The target is a nuclear transport factor 2 family protein from Actinomycetes.

Target sequence: MTAVATEADARVQESVRRFVAYCETGATEGLFAPDVFADITLPHWRIHVQGAEALISAKNGMHPPGGRTRVEKVLAGPTGYTLKVEERWEDGGQQWYCREAFLVDLDDEGRVTELSVYCTGDWDEALVARHGEAVSLLRP

Starting nanobody, numbered sequentially along the chain: QVQLQESGGGLVQAGGSLRLSCAASGSISDVIKVTWYRQAPGKQREWVATMMIHGHLTYASSVEGRFTLSRDNAKNTVYLQMNSLKPEDTAVYYCNLYLIPGTYWGQGTQVTVSS

A model of the two together, with the target as the first chain:
């Protein structure tokens, strides 16, 4: 099926583009509503973040910008989307890896107002290698 | 405004032990992440170990089994216990504390391991 973009799809696609650009470069223009709320689930713990300034600080502190973000899937809905990604970045002589799912609600202006995050945790090079030795993925 | 002071470095013979401290000027009970890095002269900064909120710990493979992170919230201090030290552990060690919204660095403490 060939999907034709709608205005709702265009709003979602623009938000996805901005989200990915943020992860890769730190650019935040037009991405978050000032009062955005985030519910972030990590391995073994969960945190809440209120407000765009705090959320940007939290994300930058967890995953510095400058890496690569590969979009695995986008599922659009009437009020937002789900975005699945892989992130890869360099820090402290390690090439780091994680996978994340973001559940995103948008306002009428296409800014993120609610965000749920599920993250695998950050894998260092040794963990990535050990996983590759122990597990063969059927779909890489 | 959180200030960090690292201490506990020094000269030690190979096989020896040191405990590094990272003392904060304020409460660390809300710390999201504590990371230790090290940097030897002429080398890039190297990740050593991370403690996530509620105590989940990860270590670089080069130090796993020899180094142990811990914290004492009453003293607002994070520790890096370093056992079975090797000459390649010689570096300036830095702690990094992340509290939403800020991140804070210490000044570094020198560890020198002689053969």
């Amino acid at each position: 099926m060939t999907a034709v973009a709608t205005e709702a799809d265009a709003r979602v696609q623009e938000s996805v583009r901005r989200f990915v650009a943020y992860c890769e470069t730190g650019a935040t223009e037009g991405l978050f509503a000032p009062d955005v709320f985030a519910d972030i689930t990590l391995p073994h713990w969960r945190i809440h973040v209120q407000g765009a300034e705090a959320l940007i600080s939290a994300k930058n502190g967890m995953h510095p910008p400058g890496g690569r973000t590969r979009v695995e899937k986008v599922l659009a809905g009437p009020t937002g989307y789900t975005l699945k990604v892989e992130e890869r970045w360099e820090d402290g002589g390690q090439q780091w890896y994680c996978r994340e799912a973001f559940l995103v609600d948008l306002d009428d202006e296409g800014r993120v107002t609610e965000l749920s995050v599920y993250c695998t945790g950050d894998w260092d090079e040794a963990l990535v290698a050990r996983h590759g030795e122990a597990v063969s993925l059927l779909r890489p | 405004q959180v200030q960090l002071q690292e201490s506990g470095g020094g000269l030690v013979q190979a096989g020896g032990s040191l405990r590094l401290s990272c003392a904060a000027s304020g409460s660390i009970s809300d710390v999201i992440k504590v990371t230790w890095y090290r940097q030897a002269p002429g080398k890039q900064r190297e990740w050593v170990a991370t403690m996530m909120i509620h105590g989940h710990l990860t270590y670089a493979s080069s130090v796993e089994g020899r180094f142990t992170l811990s914290r004492d919230n009453a003293k607002n201090t994070v520790y890096l216990q370093m056992n079975s030290l090797k000459p390649e552990d010689t570096a300036v060690y830095y702690c990094n504390l992340y509290l939403i919204p800020g991140t804070y660095w210490g000044q570094g403490t020198q560890v020198t391991v002689s053969s």

All structures and binding effects described here are predicted by computer, not measured in a laboratory.

## Step 1: Lys33

Is changing the binder's Lys33 to Ser a help, a hindrance, or neither for binding? A large hindrance, by prediction. In CDR1, Lys33 hydrogen bonds to the backbone of the target's Gly61. Serine is probably too short to reach it, and the variant finds no reliable pose. The starting design remains the reference, the best so far, on which each step builds.

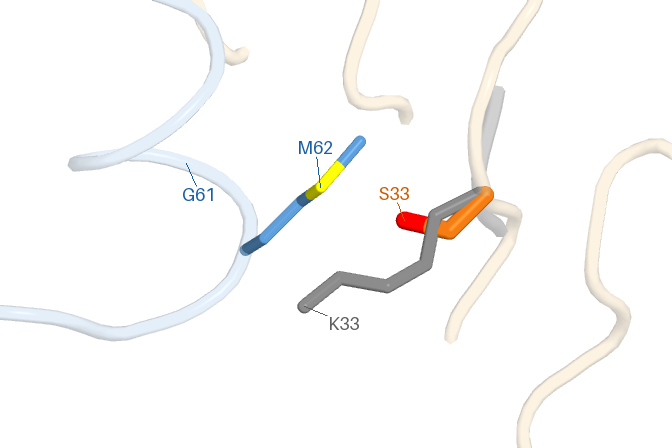
Lys33 to Ser is overlaid on the earlier pose near Gly61 and Met62, with the old side chain gray, the new one orange and target residues blue. Only one of the repeated predictions is pictured each time, with dashes for its possible hydrogen bonds; only those that persist from model to model count as bonds in the text.

## Step 2: Met52

Does Met52 to Phe leave binding unchanged? No, predicted binding goes down. This CDR2 methionine rests against the target's Trp45, whereas phenylalanine meets Asp91, Gly92 and Trp96 in a shifted pose. The binder's Ile32 trades the target's Ile47 for Ala58 and Met62, and framework Tyr37 loses its hydrogen bond and packing with the target's Asp91. Those losses may outweigh the new aromatic contact. The reference stands.

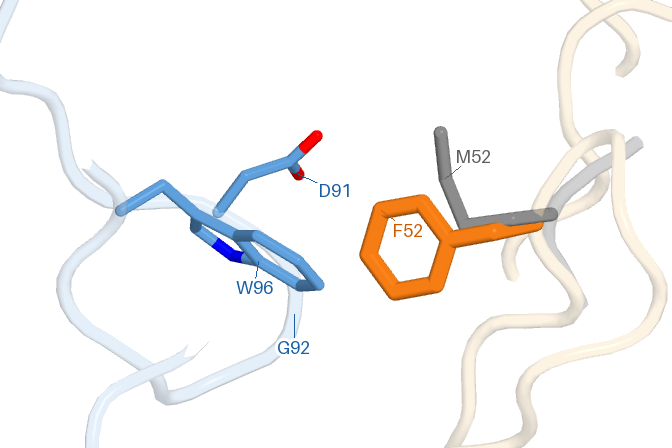
Met52 to Phe appears by the target's Asp91, Gly92 and Trp96, with the old binder overlaid on the new pose.

## Step 3: Tyr98 and Gly102

True or false: Tyr98 to Asp with Gly102 to Phe makes a weaker binder. True, it is predicted to be far weaker. In CDR3, Tyr98 lies against the target's helical Ser57, Ala58 and Gly61, hydrogen bonding to the backbone of Ser57 and Ala58, while Gly102 only grazes Ser57. No dependable pose emerges for the variant. A buried charge or a crowding ring could be responsible, and neither change is kept.

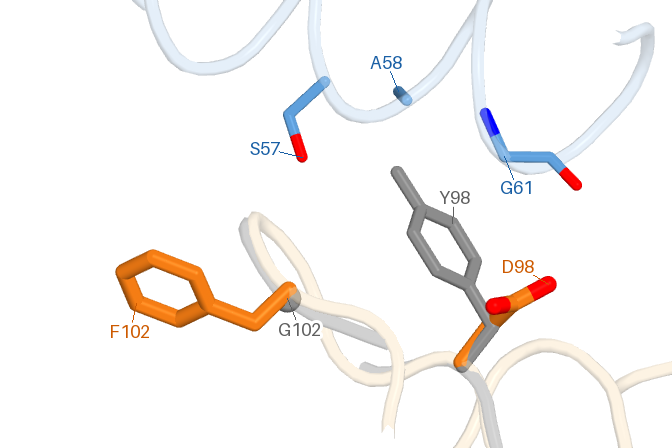
Tyr98 to Asp and Gly102 to Phe are overlaid on the earlier pose beside the target's Ser57, Ala58 and Gly61.

## Step 4: Ile32

Is Ile32 to Thr harmful or helpful to the complex? Very harmful, in the model. This CDR1 isoleucine packs against Ile47 on a target strand, and with threonine the binder's placement becomes uncertain. A smaller, polar side chain presumably suits this hydrophobic spot poorly. Ile32 stays.

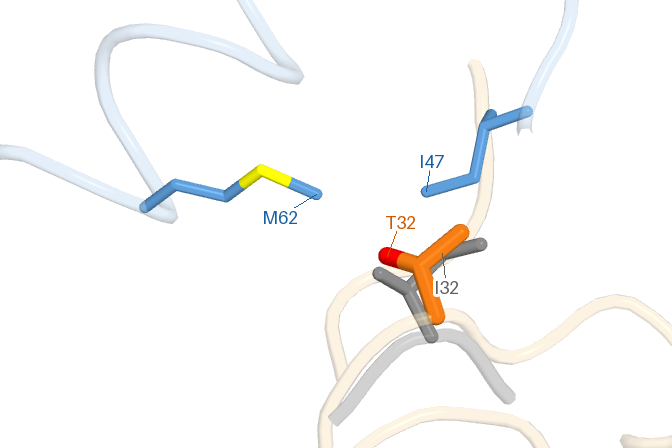
Ile32 to Thr is shown with the target's Ile47 and Met62.

## Step 5: Met52 and Pro101

Good or bad for binding: Met52 to Phe with Pro101 to Leu? Bad, the prediction says. In the reference, Met52 touches the target's Trp45, and the backbone of Pro101 in CDR3 hydrogen bonds to the target's Ser57. The variant has no trustworthy pose to compare. Since Phe52 alone is already unfavorable in this reference, leucine's role is unclear. Both changes are dropped.

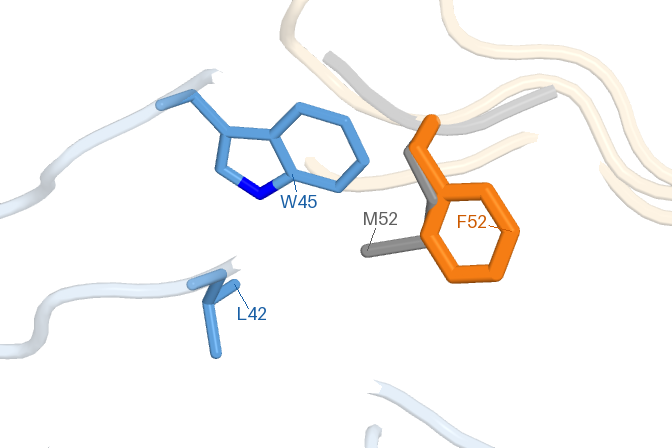
Met52 to Phe is overlaid on the earlier pose near the target's Leu42 and Trp45.

## Step 6: His54

What is your verdict on His54 to Tyr: a help, a hindrance, or neither? A predicted help. At this CDR2 position, histidine contacts the target's Trp45, while tyrosine lies against Pro43 and His44. The binder's Ile100 gains the target's Ile47, although Met52 leaves Trp45 and Tyr98 leaves Ser57. Aromatic rings often sit well against proline, which may explain the gain. This variant becomes the reference.

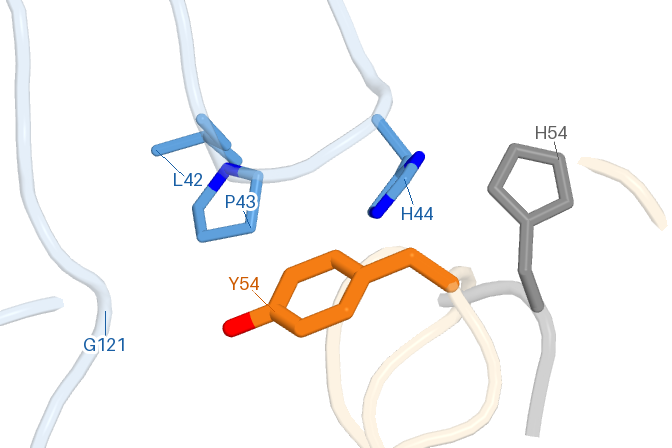
His54 to Tyr appears with the target's Leu42, Pro43, His44 and Gly121, with the old binder overlaid on the new pose.

## Step 7: Pro101

Does Pro101 to Phe leave binding as it is? No, computed binding falls. Both side chains touch the target's Ala54, but the backbone hydrogen bond to Ser57 disappears, and the binder's Ile100 loses the target's Ala58. The bulky ring seems to unsettle CDR3 without finding a new partner. Pro101 is retained.

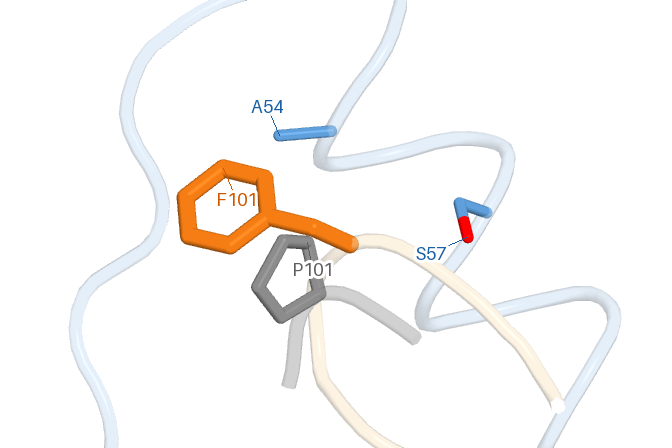
Pro101 to Phe is shown beside the target's Ala54 and Ser57.

## Step 8: Tyr54 and Thr103

True or false: Tyr54 to Trp with Thr103 to Ile weakens binding. True, and the predicted loss is large. In the reference, Tyr54 rests on the target's Pro43 and His44, and Thr103 in CDR3 just brushes Gly61. The variant cannot be placed with confidence. Tryptophan may be too large, but its effect cannot be separated from isoleucine's. The reference is unchanged.

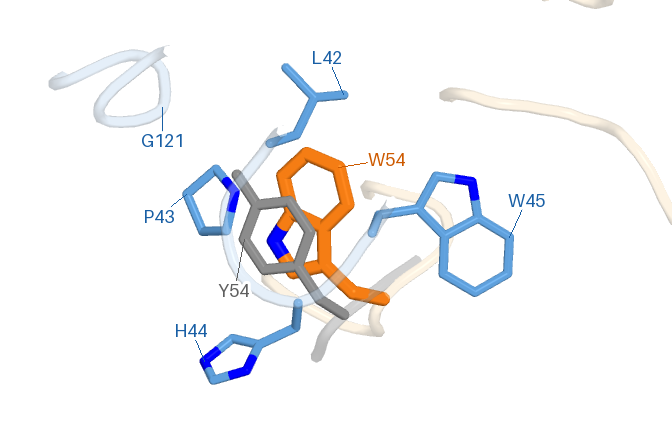
Tyr54 to Trp is shown among the target's Leu42, Pro43, His44, Trp45 and Gly121.

## Step 9: Met52 and Thr58

Is Met52 to Phe with Thr58 to Ser harmful or helpful to the complex? Helpful, as modelled. Met52 has no stable partner in this reference, whereas phenylalanine packs against the target's Trp96 and Asp122. Also in CDR2, Thr58 only skims Trp96 and Asp124, but serine contacts both and hydrogen bonds to Asp124.

The binder's Tyr54 leaves the target's His44 for Gly121 and a hydrogen bond to the Asp122 backbone. Binder Ile32 gains target Met62, and binder Ile100 loses target Ile47. Given steps 2 and 5, Phe52 may need Tyr54, Ser58 or both to settle well. The pair enters the reference, with neither credited alone.

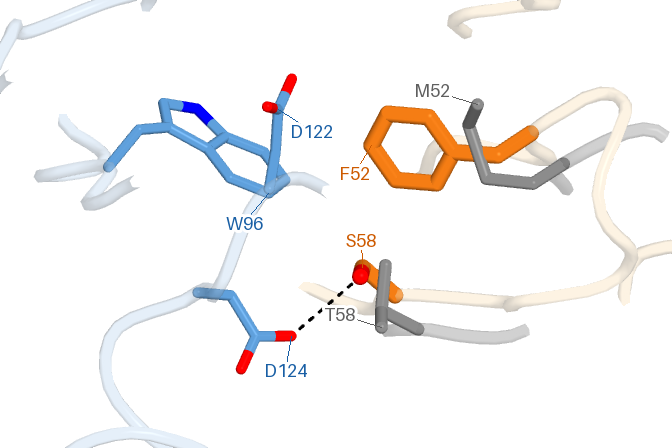
Thr58 to Ser and Met52 to Phe are shown with the target's Trp96, Asp122 and Asp124.

## Step 10: Tyr98

Good or bad for binding: Tyr98 to Val? Good, by prediction. In this reference, tyrosine packs against the target's Ser57, Ala58 and Gly61 and hydrogen bonds to the helix backbone. Valine keeps only Gly61. The binder's Gly102 takes over from Pro101 in hydrogen bonding to Ser57, and Ile100 loses Ala58, while Tyr54 gains the target's Trp45.

The contacts alone do not explain the improvement. Perhaps a compact, uncharged side chain lets the loops seat better. Val98 joins the reference.

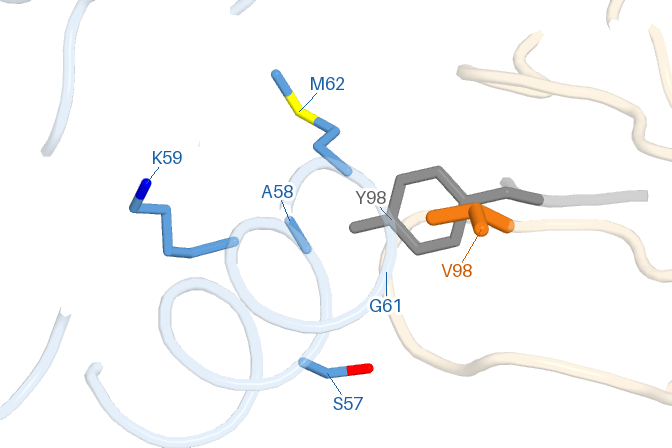
Tyr98 to Val is shown against the target's Ser57, Ala58, Lys59, Gly61 and Met62.

## Step 11: Phe52 and Ile100

Would you call Phe52 to Ser with Ile100 to Phe a help, a hindrance, or neither? A major hindrance, according to the model. Serine gives up the packing against the target's Trp96 and Asp122. In CDR3, Ile100 touches the target's Val49, and phenylalanine adds Ile47, Ala58 and Met62.

The pose shifts, however. The binder's Val31 and Ile53 find new partners, but Ile32 loses the target's Ile47 and Met62, and Tyr37 loses its packing with Asp91. Either change could be displacing these contacts, and neither is kept.

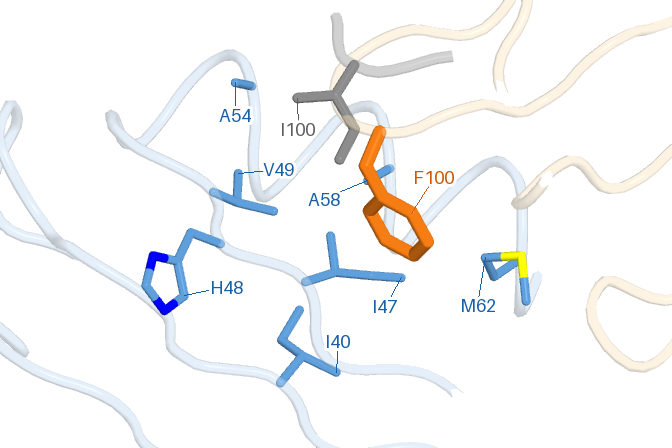
Ile100 to Phe is shown among target residues including Ile47, Val49, Ala58 and Met62.

## Step 12: Pro101

Does Pro101 to Leu leave binding unchanged? Yes, predicted binding is about the same. Both residues touch the target's Ala54. Unlike in step 7, Pro101 has no hydrogen bond to Ser57 to lose, which may be why leucine is tolerated. The reference keeps proline.

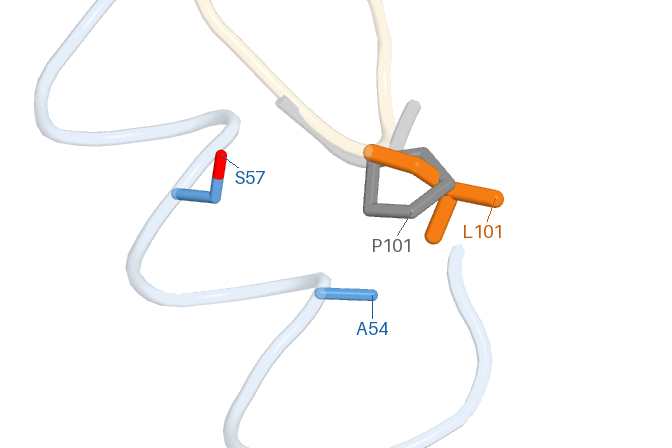
Pro101 to Leu is shown beside the target's Ala54 and Ser57.

## Step 13: Ile53

True or false: Ile53 to Val makes a weaker binder. False; its computed binding barely shifts. Either branched side chain packs against the target's Trp45 from CDR2, so the extra carbon appears dispensable. The binder's Ile32 swaps the target's Ile47 for Ala58, and Phe52 picks up Met62. Ile53 remains in the reference.

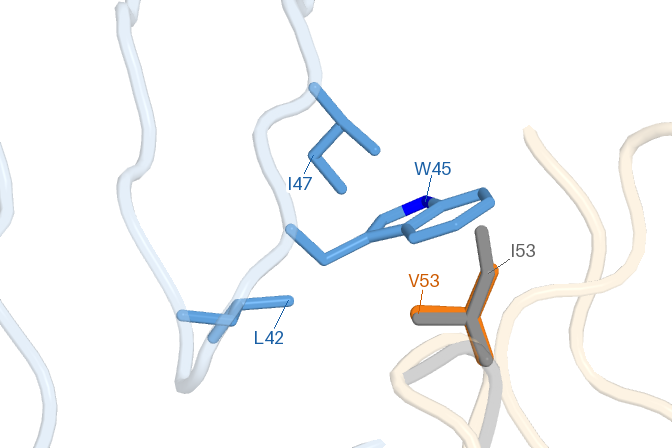
Ile53 to Val is shown with the target's Leu42, Trp45 and Ile47.

## Step 14: Ser58 and Tyr59

Is Ser58 to Arg with Tyr59 to Trp harmful or helpful to the complex? Neither; the prediction is roughly neutral. Arginine replaces serine's hydrogen bond to the target's Asp124 with a salt bridge and touches Leu127, but it also approaches the target's Arg130. Attraction and repulsion may cancel.

Tyr59 in CDR2 hardly reaches Asp124, and tryptophan finds no lasting contact. The binder's Trp47 and His56 gain the target's Asp124 and Pro43 respectively, while Ile32 loses Ile47. The reference stands.

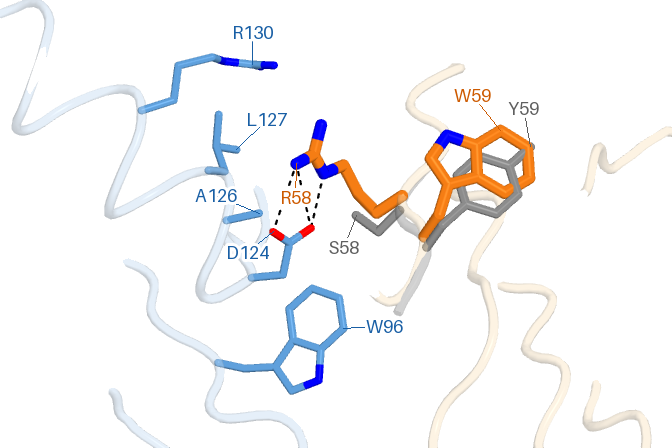
Ser58 to Arg and Tyr59 to Trp are shown near the target's Trp96, Asp124, Ala126, Leu127 and Arg130.

## Step 15: Tyr54

Good or bad for binding: Tyr54 to Leu? Bad, as computed. Tyrosine now spans the target's Leu42, Pro43, Trp45 and Gly121 and hydrogen bonds to the Asp122 backbone. Leucine reaches only His44 and Trp45, and although the binder's Ile100 gains the target's Ile47, that apparently does not compensate. The site seems to favor tyrosine's reach and hydroxyl, and Tyr54 stays.

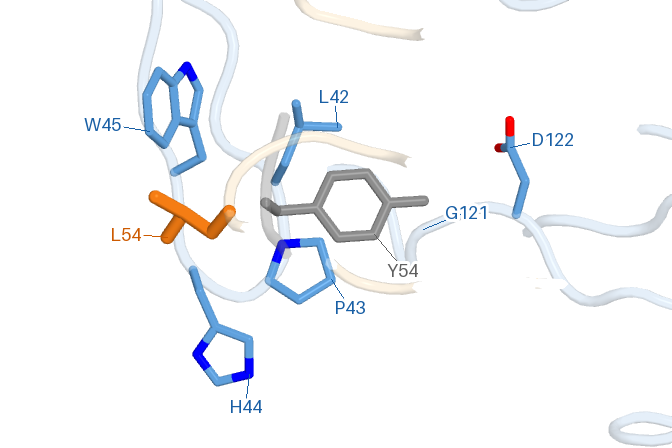
Tyr54 to Leu is shown among the target's Leu42, Pro43, His44, Trp45, Gly121 and Asp122.

## Step 16: Tyr59

Your verdict on Tyr59 to His: a help, a hindrance, or neither? Neither, really, in the prediction. Both rings only graze the target's Asp124, suggesting that this position contributes little. The binder's Phe52 gains the target's Met62, and Ile32 loses Ile47. The change is not carried forward.

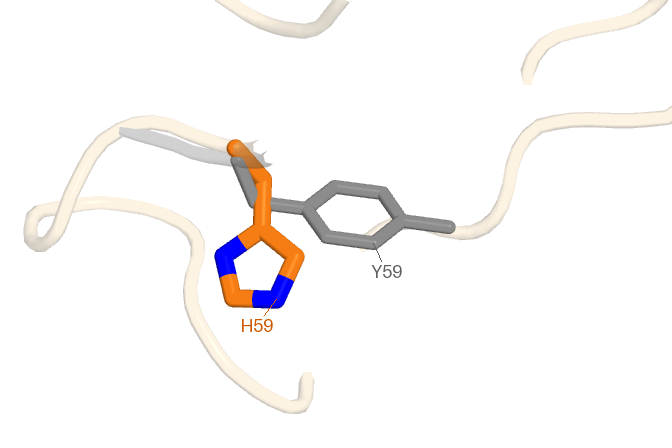
Tyr59 to His is shown with no target residue close enough to draw.

## What this target wants

The best design is the reference from step 10, carrying Met52 to Phe, His54 to Tyr, Thr58 to Ser and Tyr98 to Val. It is predicted to bind far better than the start, with a confidently modelled interface.

Final sequence: QVQLQESGGGLVQAGGSLRLSCAASGSISDVIKVTWYRQAPGKQREWVATMFIYGHLSYASSVEGRFTLSRDNAKNTVYLQMNSLKPEDTAVYYCNLVLIPGTYWGQGTQVTVSS

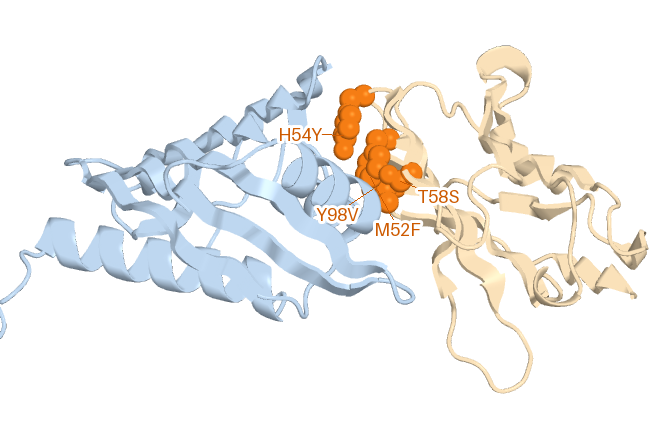
The whole final complex shows the target in pale blue, the binder in pale orange and the side chains that differ from the start as orange spheres.

In CDR1, the predictions favor hydrophobic Ile32 against the target's Ile47 and Met62, and the long Lys33 reaching the backbone of Gly61 and Met62. Framework Tyr37 and Trp47, never varied, hold the target's Asp91 and Gly92, with Trp47 also covering Gln94 and Trp96.

In CDR2, they favor Tyr54 bridging the target's Pro43 and Asp122 loops, and isoleucine or valine at 53 against Trp45. With Tyr54 present, Phe52 against the target's Trp96 does well together with a hydrogen-bonding Ser58 at Asp124. Position 59 is tolerant.

In CDR3, they favor compact Val98 by the target's Gly61, Ile100 against Val49, proline or leucine at 101 by Ala54, and a Gly102 backbone that can reach Ser57.

The predictions argue against small polar residues at binder positions 32 and 33, leucine at 54, phenylalanine at 101, and Phe52 without its accompanying CDR2 changes. Asp98, Phe102, Trp54, Ile103, Ser52 and Phe100 are suspect, though each is tested only in a pair. New contacts appear to be a poor trade when they shift the pose and pull Tyr37 away from the target's Asp91.